# Tuning a minibinder against a putative DNA-binding protein

The target, a putative DNA-binding protein from Pseudomonadota: MKSPINQTVGRAMAKWRKVSGLTQAQLAERLNLSLDAVSRLERGNIALTVERLVELAEIFGCETADLLGEGSTRVRDQAVRLESLLGRLDEEERVGLLDLVGKMVDWKRG

The starting binder, a helical miniprotein of 70 residues: SSDLEDESFEELKRDLAEWMKKAEEKRPLSPEQREKLAAIEAFIESDDPEDGFETLVVAIEAIVKVLASN

The two are predicted to dock like this:
Amino acid sequence: MKSPINQTVGRAMAKWRKVSGLTQAQLAERLNLSLDAVSRLERGNIALTVERLVELAEIFGCETADLLGEGSTRVRDQAVRLESLLGRLDEEERVGLLDLVGKMVDWKRG
Amino acid sequence: SSDLEDESFEELKRDLAEWMKKAEEKRPLSPEQREKLAAIEAFIESDDPEDGFETLVVAIEAIVKVLASN
């Protein structure tokens, strides 16, 4: 039985692996897993343990929430996360990033 | 048409890469941070239009985390 959370985590795992510059084989080596096991994890066919989730976050330099695909779906929680990220940027960077996000939303909606 | 959507996505990728380059130039970055940004740039350049929006979202989060790390 496929689990929606396993599929969500698997997709996030693949994206963060790719953004980290790692192949599935390289990630498998770091986790001491077979290539096939990593492939199954990314497709959502088997579940990650909590210990593995923490290990992946450390490898990717992200938070476990990034891998769960849900830090939260509530707008307030998403706004707090955005505020933290924007707070690390200067004003020019914030304006430019917000302009880009607006373009991305327009593109998504068609 | 899909040609227009492809051009818009490529423009978004270019705009994100330019934003990242400007932000990178404002900071002293370690060799490790520079390697991470290079990997993110390669990720942005991937030709996977099915996941384009998610690709840009992940890329933005990754870039900001690198720029904010010290």

The site is mostly helical. The binder's first helix lies along the target's stretch from Glu93 to Trp107, and its second meets target Lys15, Lys18 and Val19. Its third reaches across target Trp16, Leu85, Leu97 and Met104.

Every structure and binding effect described here is computed, and none is measured. Each candidate carries mutations in the binder and is compared with the template, the best design so far.

## 1. Positions 23 and 60

What happens with arginine in place of Ala23, in helix 1, and valine in place of Ile60, in helix 3?

Result: The candidate is less likely to bind, by the model. Arg23 adds a salt bridge to target Glu93, but the shorter Val60 only grazes target Leu97 and Met104, which isoleucine packs against. Looser packing may be the cost, though either mutation could be responsible.

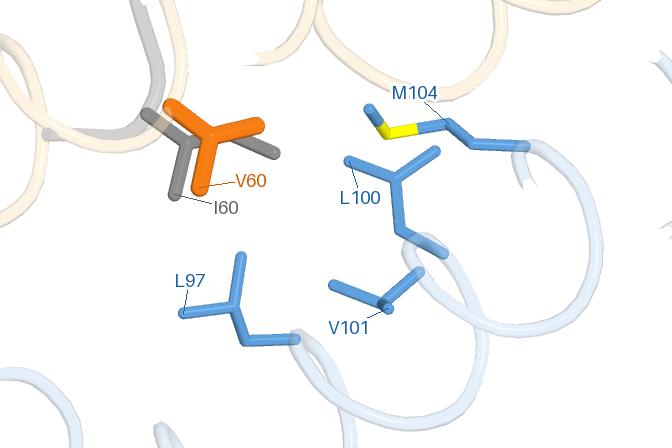
Valine in place of Ile60 near target Leu97, Leu100, Val101 and Met104, with the old side chain gray, the new one orange and target residues blue. Throughout, dashed lines are the polar contacts of just the one model drawn; the text goes by what most predictions agree on, which may be fewer bonds.

## 2. Position 26

How does arginine in place of Lys26, in helix 1, fare?

Result: The predicted effect is neutral. Arginine keeps the salt bridges to target Asp90 and Glu92, so either positive side chain seems to suit this acidic patch. The template stays.

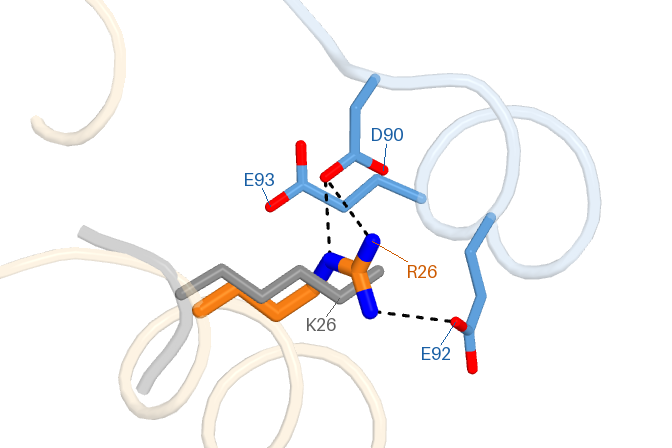
Arginine in place of Lys26, with target Asp90, Glu92 and Glu93.

## 3. Positions 27 and 60

What follows from lysine in place of Arg27, in a loop, and phenylalanine in place of Ile60?

Result: The predicted effect is strongly negative. Lys27 preserves the salt bridge to target Glu93. Phe60 additionally reaches target Leu100, but binder Leu16 loses that residue and binder Trp19 loses target Leu89. The ring may crowd its neighbours, although it is not tested alone.

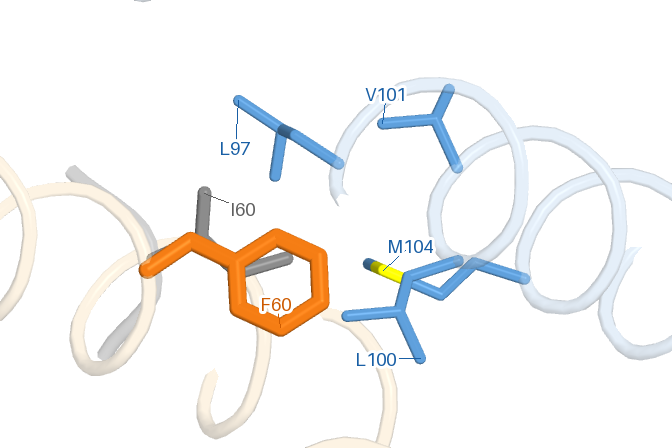
Phenylalanine in place of Ile60, with target Leu97, Leu100, Val101 and Met104.

## 4. Positions 26 and 43

What about glutamine in place of Lys26, with isoleucine in place of Phe43 in helix 2?

Result: By the model, binding becomes less likely. Uncharged Gln26 gives up the salt bridges to target Asp90 and Glu92, a plausible cost. Ile43 keeps target Lys18 and Val19 but leaves Lys15, and may share the blame.

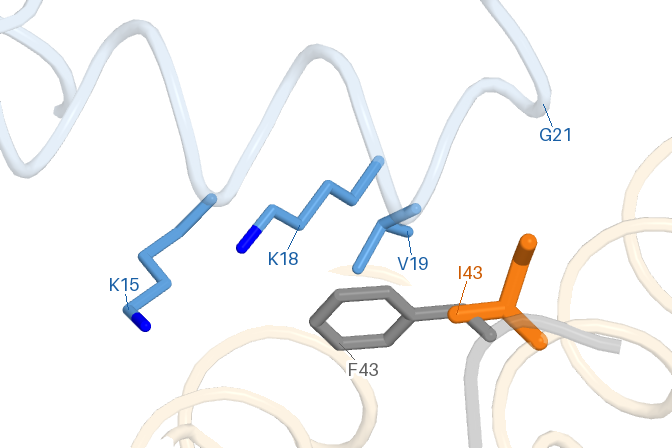
Isoleucine in place of Phe43, with target Lys15, Lys18, Val19 and Gly21.

## 5. Position 39

What does histidine in place of Ala39, in helix 2, do?

Result: The predicted effect is positive, and this candidate becomes the template. Alanine hardly reaches the target, whereas histidine rests against target Ser20 and Gly21, where a helix ends. A larger polar side chain seems to suit this edge.

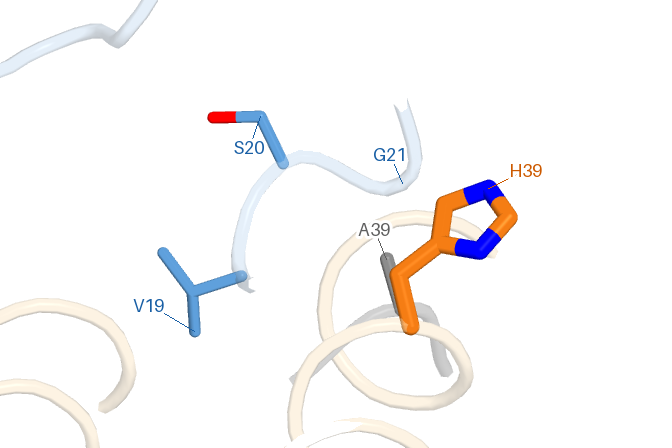
Histidine in place of Ala39, with target Val19, Ser20 and Gly21.

## 6. Position 23

How does valine in place of Ala23 compare?

Result: This candidate is less likely to bind, by the model. Both side chains touch target Glu93, so the contacts offer no explanation. Alanine's small size and preference for helices may matter.

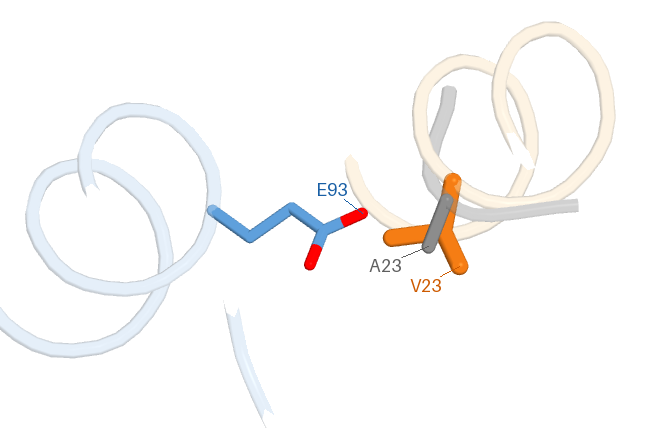
Valine in place of Ala23, with target Glu93.

## 7. Positions 27 and 61

What comes of glutamate in place of Arg27 and isoleucine in place of Glu61, in helix 3?

Result: The predicted effect is negative. Reversing the charge at 27 removes the salt bridge to target Glu93. Ile61 keeps target Trp16 and removes an acid from beside target Asp66, but binder Lys65 loses its salt bridge to that aspartate. The mutations' separate effects are unknown.

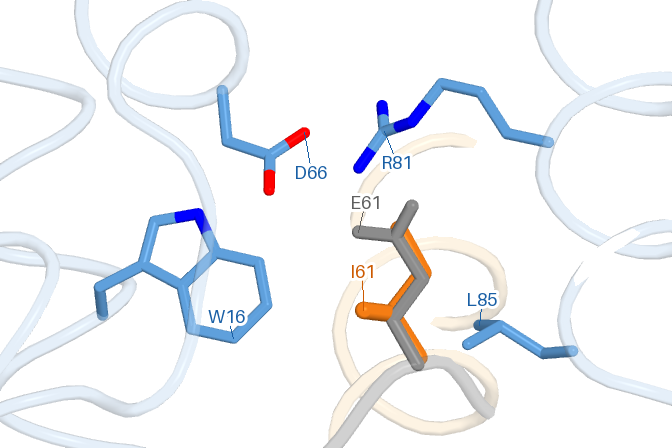
Isoleucine in place of Glu61, with target Trp16, Asp66, Arg81 and Leu85.

## 8. Positions 15 and 40

What happens with phenylalanine in place of Asp15, in helix 1, and glutamate in place of Ile40, in helix 2?

Result: The model makes binding far less likely. Phe15 trades a salt bridge with target Lys103 for packing there and on Asp99 and Leu100. Glu40 trades packing on target Val19 for a salt bridge with Lys15. Binder Trp19 also loses target Leu89. The new contacts apparently cannot replace the old.

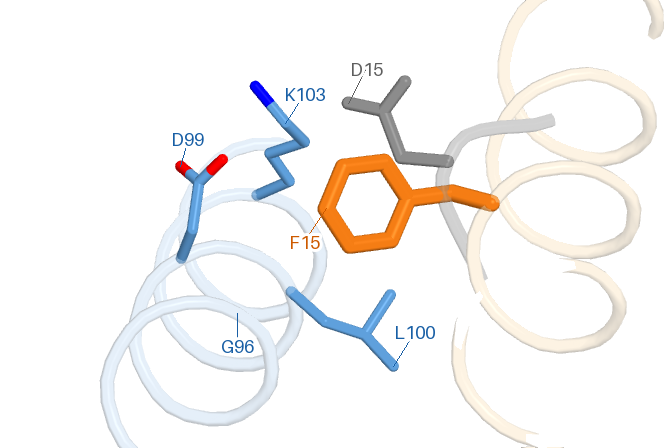
Phenylalanine in place of Asp15, with target Gly96, Asp99, Leu100 and Lys103.

## 9. Position 64

How does leucine in place of Val64, in helix 3, fare?

Result: The predicted effect is about nil, so valine stays. Leucine keeps target Leu85 and Leu89 and extends to Leu97, while binder Ala23 slips off target Glu93. The extra hydrophobic contact brings no clear gain in this template.

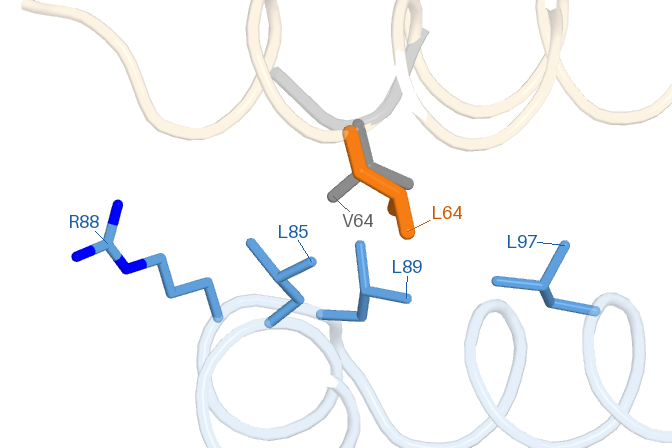
Leucine in place of Val64, with target Leu85, Arg88, Leu89 and Leu97.

## 10. Position 40

What does methionine in place of Ile40 do?

Result: Binding is less likely, by the model. Both residues pack on target Val19, so the contacts leave the drop unexplained. The compact, branched isoleucine may simply fit better.

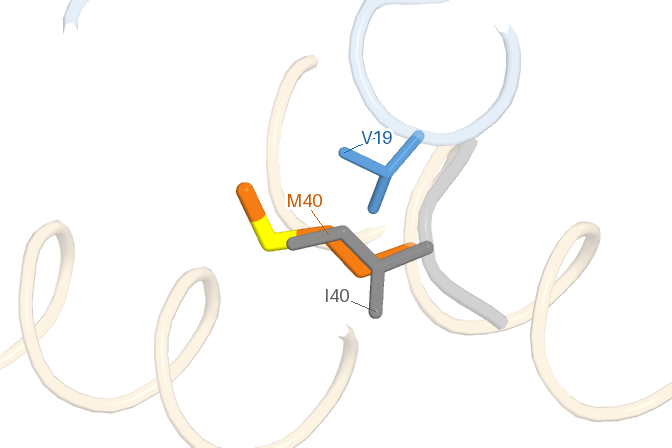
Methionine in place of Ile40, with target Val19.

## 11. Positions 61 and 65

What follows from leucine in place of Glu61 and tyrosine in place of Lys65, both in helix 3?

Result: The candidate is more likely to bind, by the model, and both mutations enter the template. Leu61 keeps target Trp16 without holding a negative charge near Asp66. Tyr65 gives up lysine's salt bridge to target Asp66 but hydrogen bonds to it and to Arg81, while spreading over Trp16, Cys62, Glu63 and Leu85. A ring with a hydroxyl plausibly suits this mixed surface, though the credit belongs to the pair.

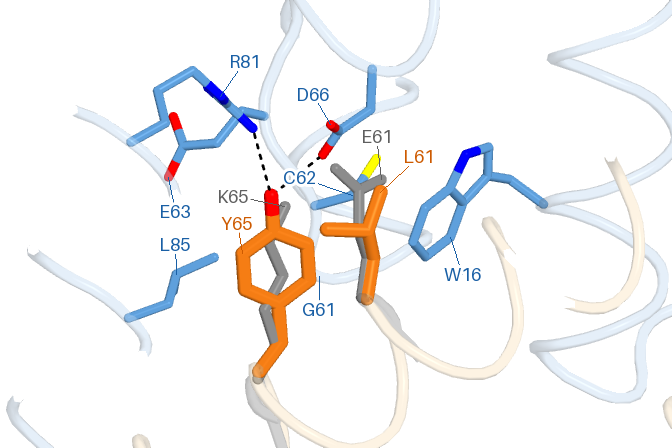
Tyrosine in place of Lys65 and leucine in place of Glu61, with target Trp16, Cys62, Asp66, Arg81 and Leu85.

## 12. Position 51

What about tyrosine in place of Asp51, in the loop before helix 3?

Result: The predicted effect is negative. Aspartate lies against target Lys15, whereas tyrosine finds no lasting partner. Losing a negative charge near this basic patch may be the cause.

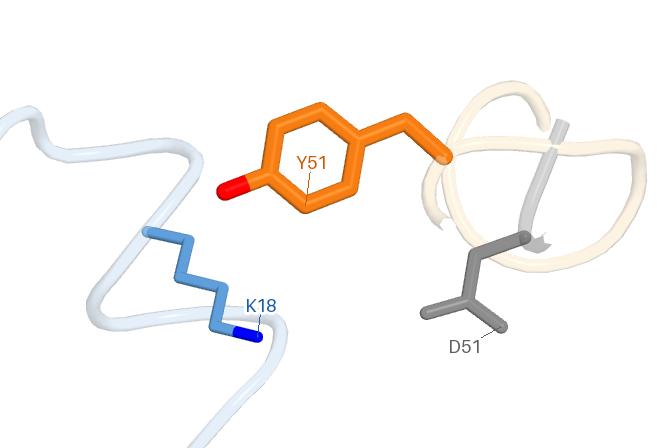
Tyrosine in place of Asp51 near target Lys18, with the old binder laid onto the new pose.

## 13. Positions 51 and 61

What comes of glutamate in place of Asp51 and phenylalanine in place of Leu61?

Result: By the model, the likelihood of binding hardly moves, and the template stays. Glu51 keeps the charge but loses contact with target Lys15. Phe61 extends from target Trp16 to Arg81, Leu82 and Leu85. The mutations may offset each other, or both may be harmless.

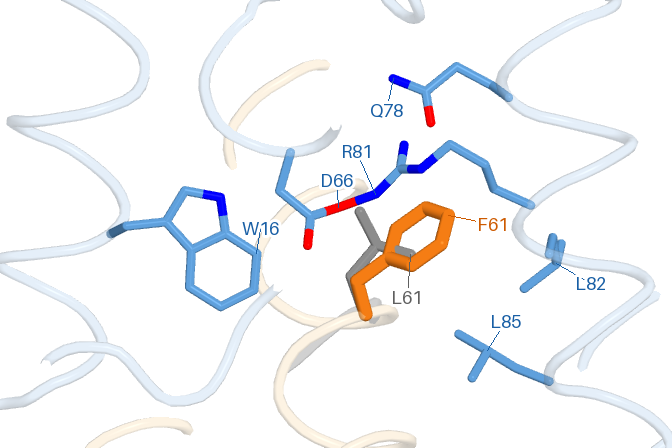
Phenylalanine in place of Leu61, with target Trp16, Arg81, Leu82 and Leu85.

## 14. Position 43

How does tyrosine in place of Phe43 compare?

Result: The predicted effect is neutral, and phenylalanine stays. Tyrosine keeps target Lys18 and Val19 but leaves Lys15, suggesting that this last contact is dispensable.

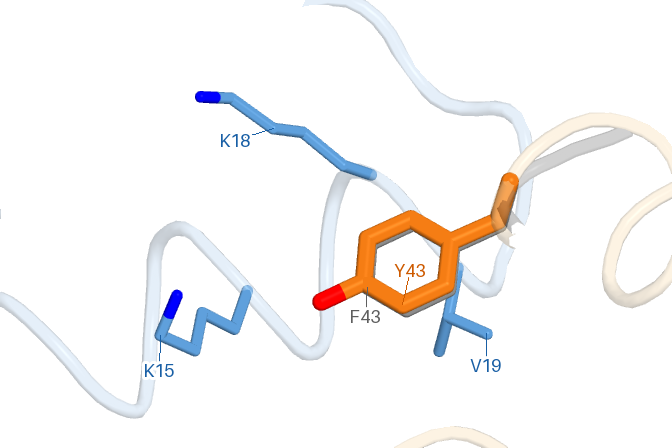
Tyrosine in place of Phe43, with target Lys15, Lys18 and Val19.

## 15. Position 64

What does leucine in place of Val64 do now that the template has Leu61 and Tyr65?

Result: The model finds binding more likely, and Leu64 joins the template. Here valine packs only on target Leu85, while leucine also reaches Leu89 and Leu97. The same mutation was neutral in candidate 9, where valine already touched Leu89, so the changed neighbours may leave more space to fill.

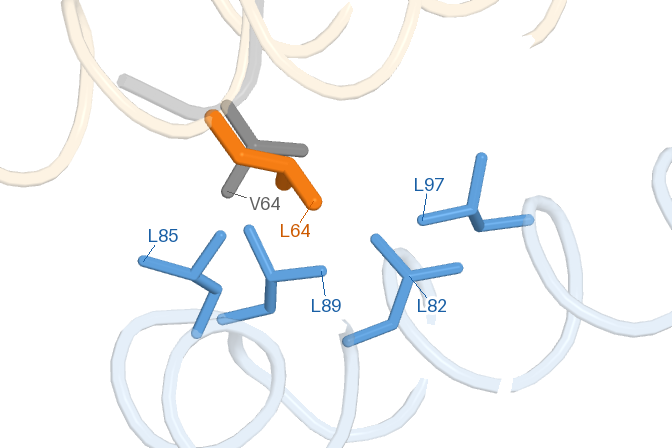
Leucine in place of Val64, with target Leu82, Leu85, Leu89 and Leu97.

## 16. Position 39

What happens with lysine in place of His39?

Result: Predicted binding is essentially unchanged, and histidine stays. Lysine loses histidine's hydrogen bond to the backbone of target Ser20 and only brushes Ser20 and Gly21. Those contacts therefore seem not to explain fully the earlier gain over alanine.

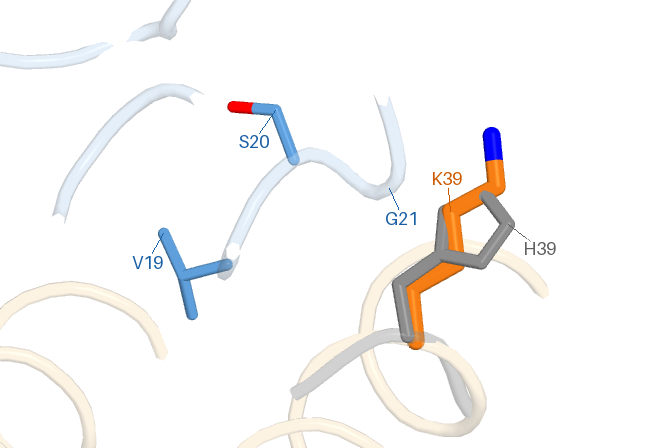
Lysine in place of His39, with target Val19, Ser20 and Gly21.

## 17. Positions 23 and 40

What follows from isoleucine in place of Ala23 and tyrosine in place of Ile40?

Result: The predicted effect is strongly negative. Ile23 presses closer to target Glu93, and Tyr40 extends from target Val19 to Ser20. However, binder Trp19 loses target Glu93, and binder His39 and Thr55 lose their hydrogen bonds to target Ser20 and Lys15. Added bulk at either position may shift the fit.

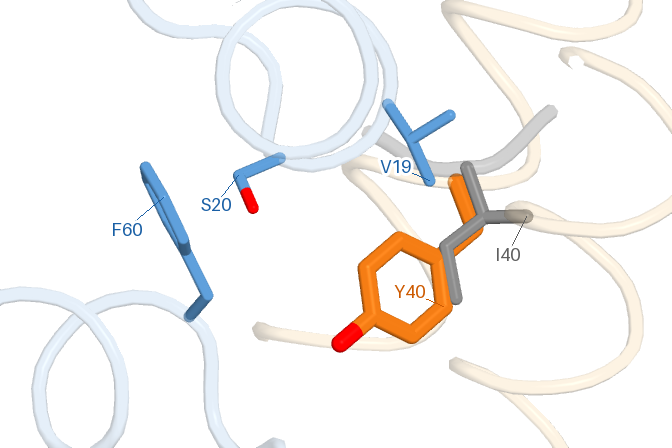
Tyrosine in place of Ile40, with target Val19, Ser20 and Phe60.

## 18. Position 43

How does tyrosine in place of Phe43 fare with Leu64 present?

Result: By the model, binding is about as likely as before, so the template stands. Tyrosine again keeps target Lys18 and Val19 and leaves Lys15. Either ring appears acceptable.

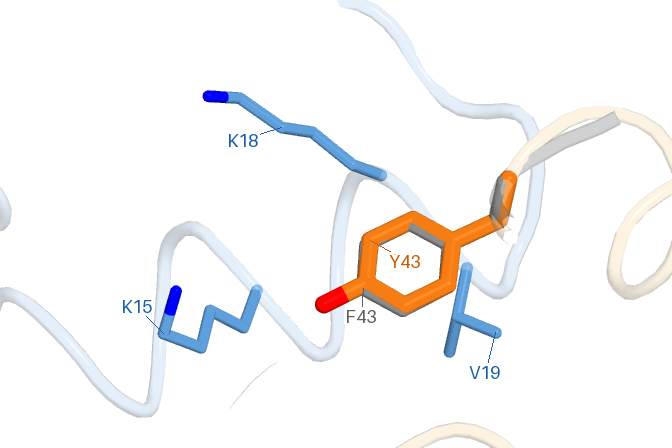
Tyrosine in place of Phe43, beside target Lys15, Lys18 and Val19.

## What the target wants

The best design carries His39, Leu61, Leu64 and Tyr65. By the model, it is far more likely to bind than the starting binder, and its interface is confidently predicted.

The final binder: SSDLEDESFEELKRDLAEWMKKAEEKRPLSPEQREKLAHIEAFIESDDPEDGFETLVVAILAILYVLASN

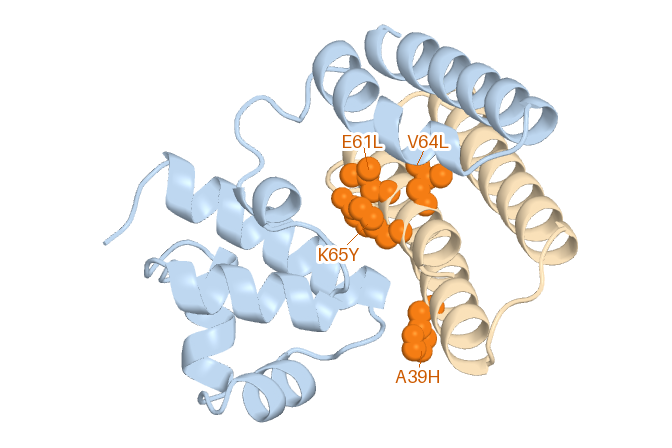
The final complex, with the target pale blue, the binder pale orange and side chains that differ from the start as orange spheres.

The predictions favor a closely fitted hydrophobic centre. Binder Ile60 and Leu64 cover target Leu85, Leu89, Leu97 and Met104, while Leu61 and Tyr65 together suit the surface around target Trp16 and Asp66. Binder Phe9, Leu12, Leu16, Trp19, Phe53 and Val58 also carry the interface, but are never varied.

Around this centre, the predictions favor positive side chains at binder positions 26 and 27, facing target Asp90, Glu92 and Glu93, and acids at 15 and 51, near target Lys103 and Lys15. Much of that evidence comes from paired mutations. Facing target Val19 and its neighbours, they favor histidine or lysine at 39, isoleucine at 40 and an aromatic ring at 43.

They argue against enlarging Ala23, replacing Ile40 or stripping those charges and, less certainly, against making Ile60 smaller or larger.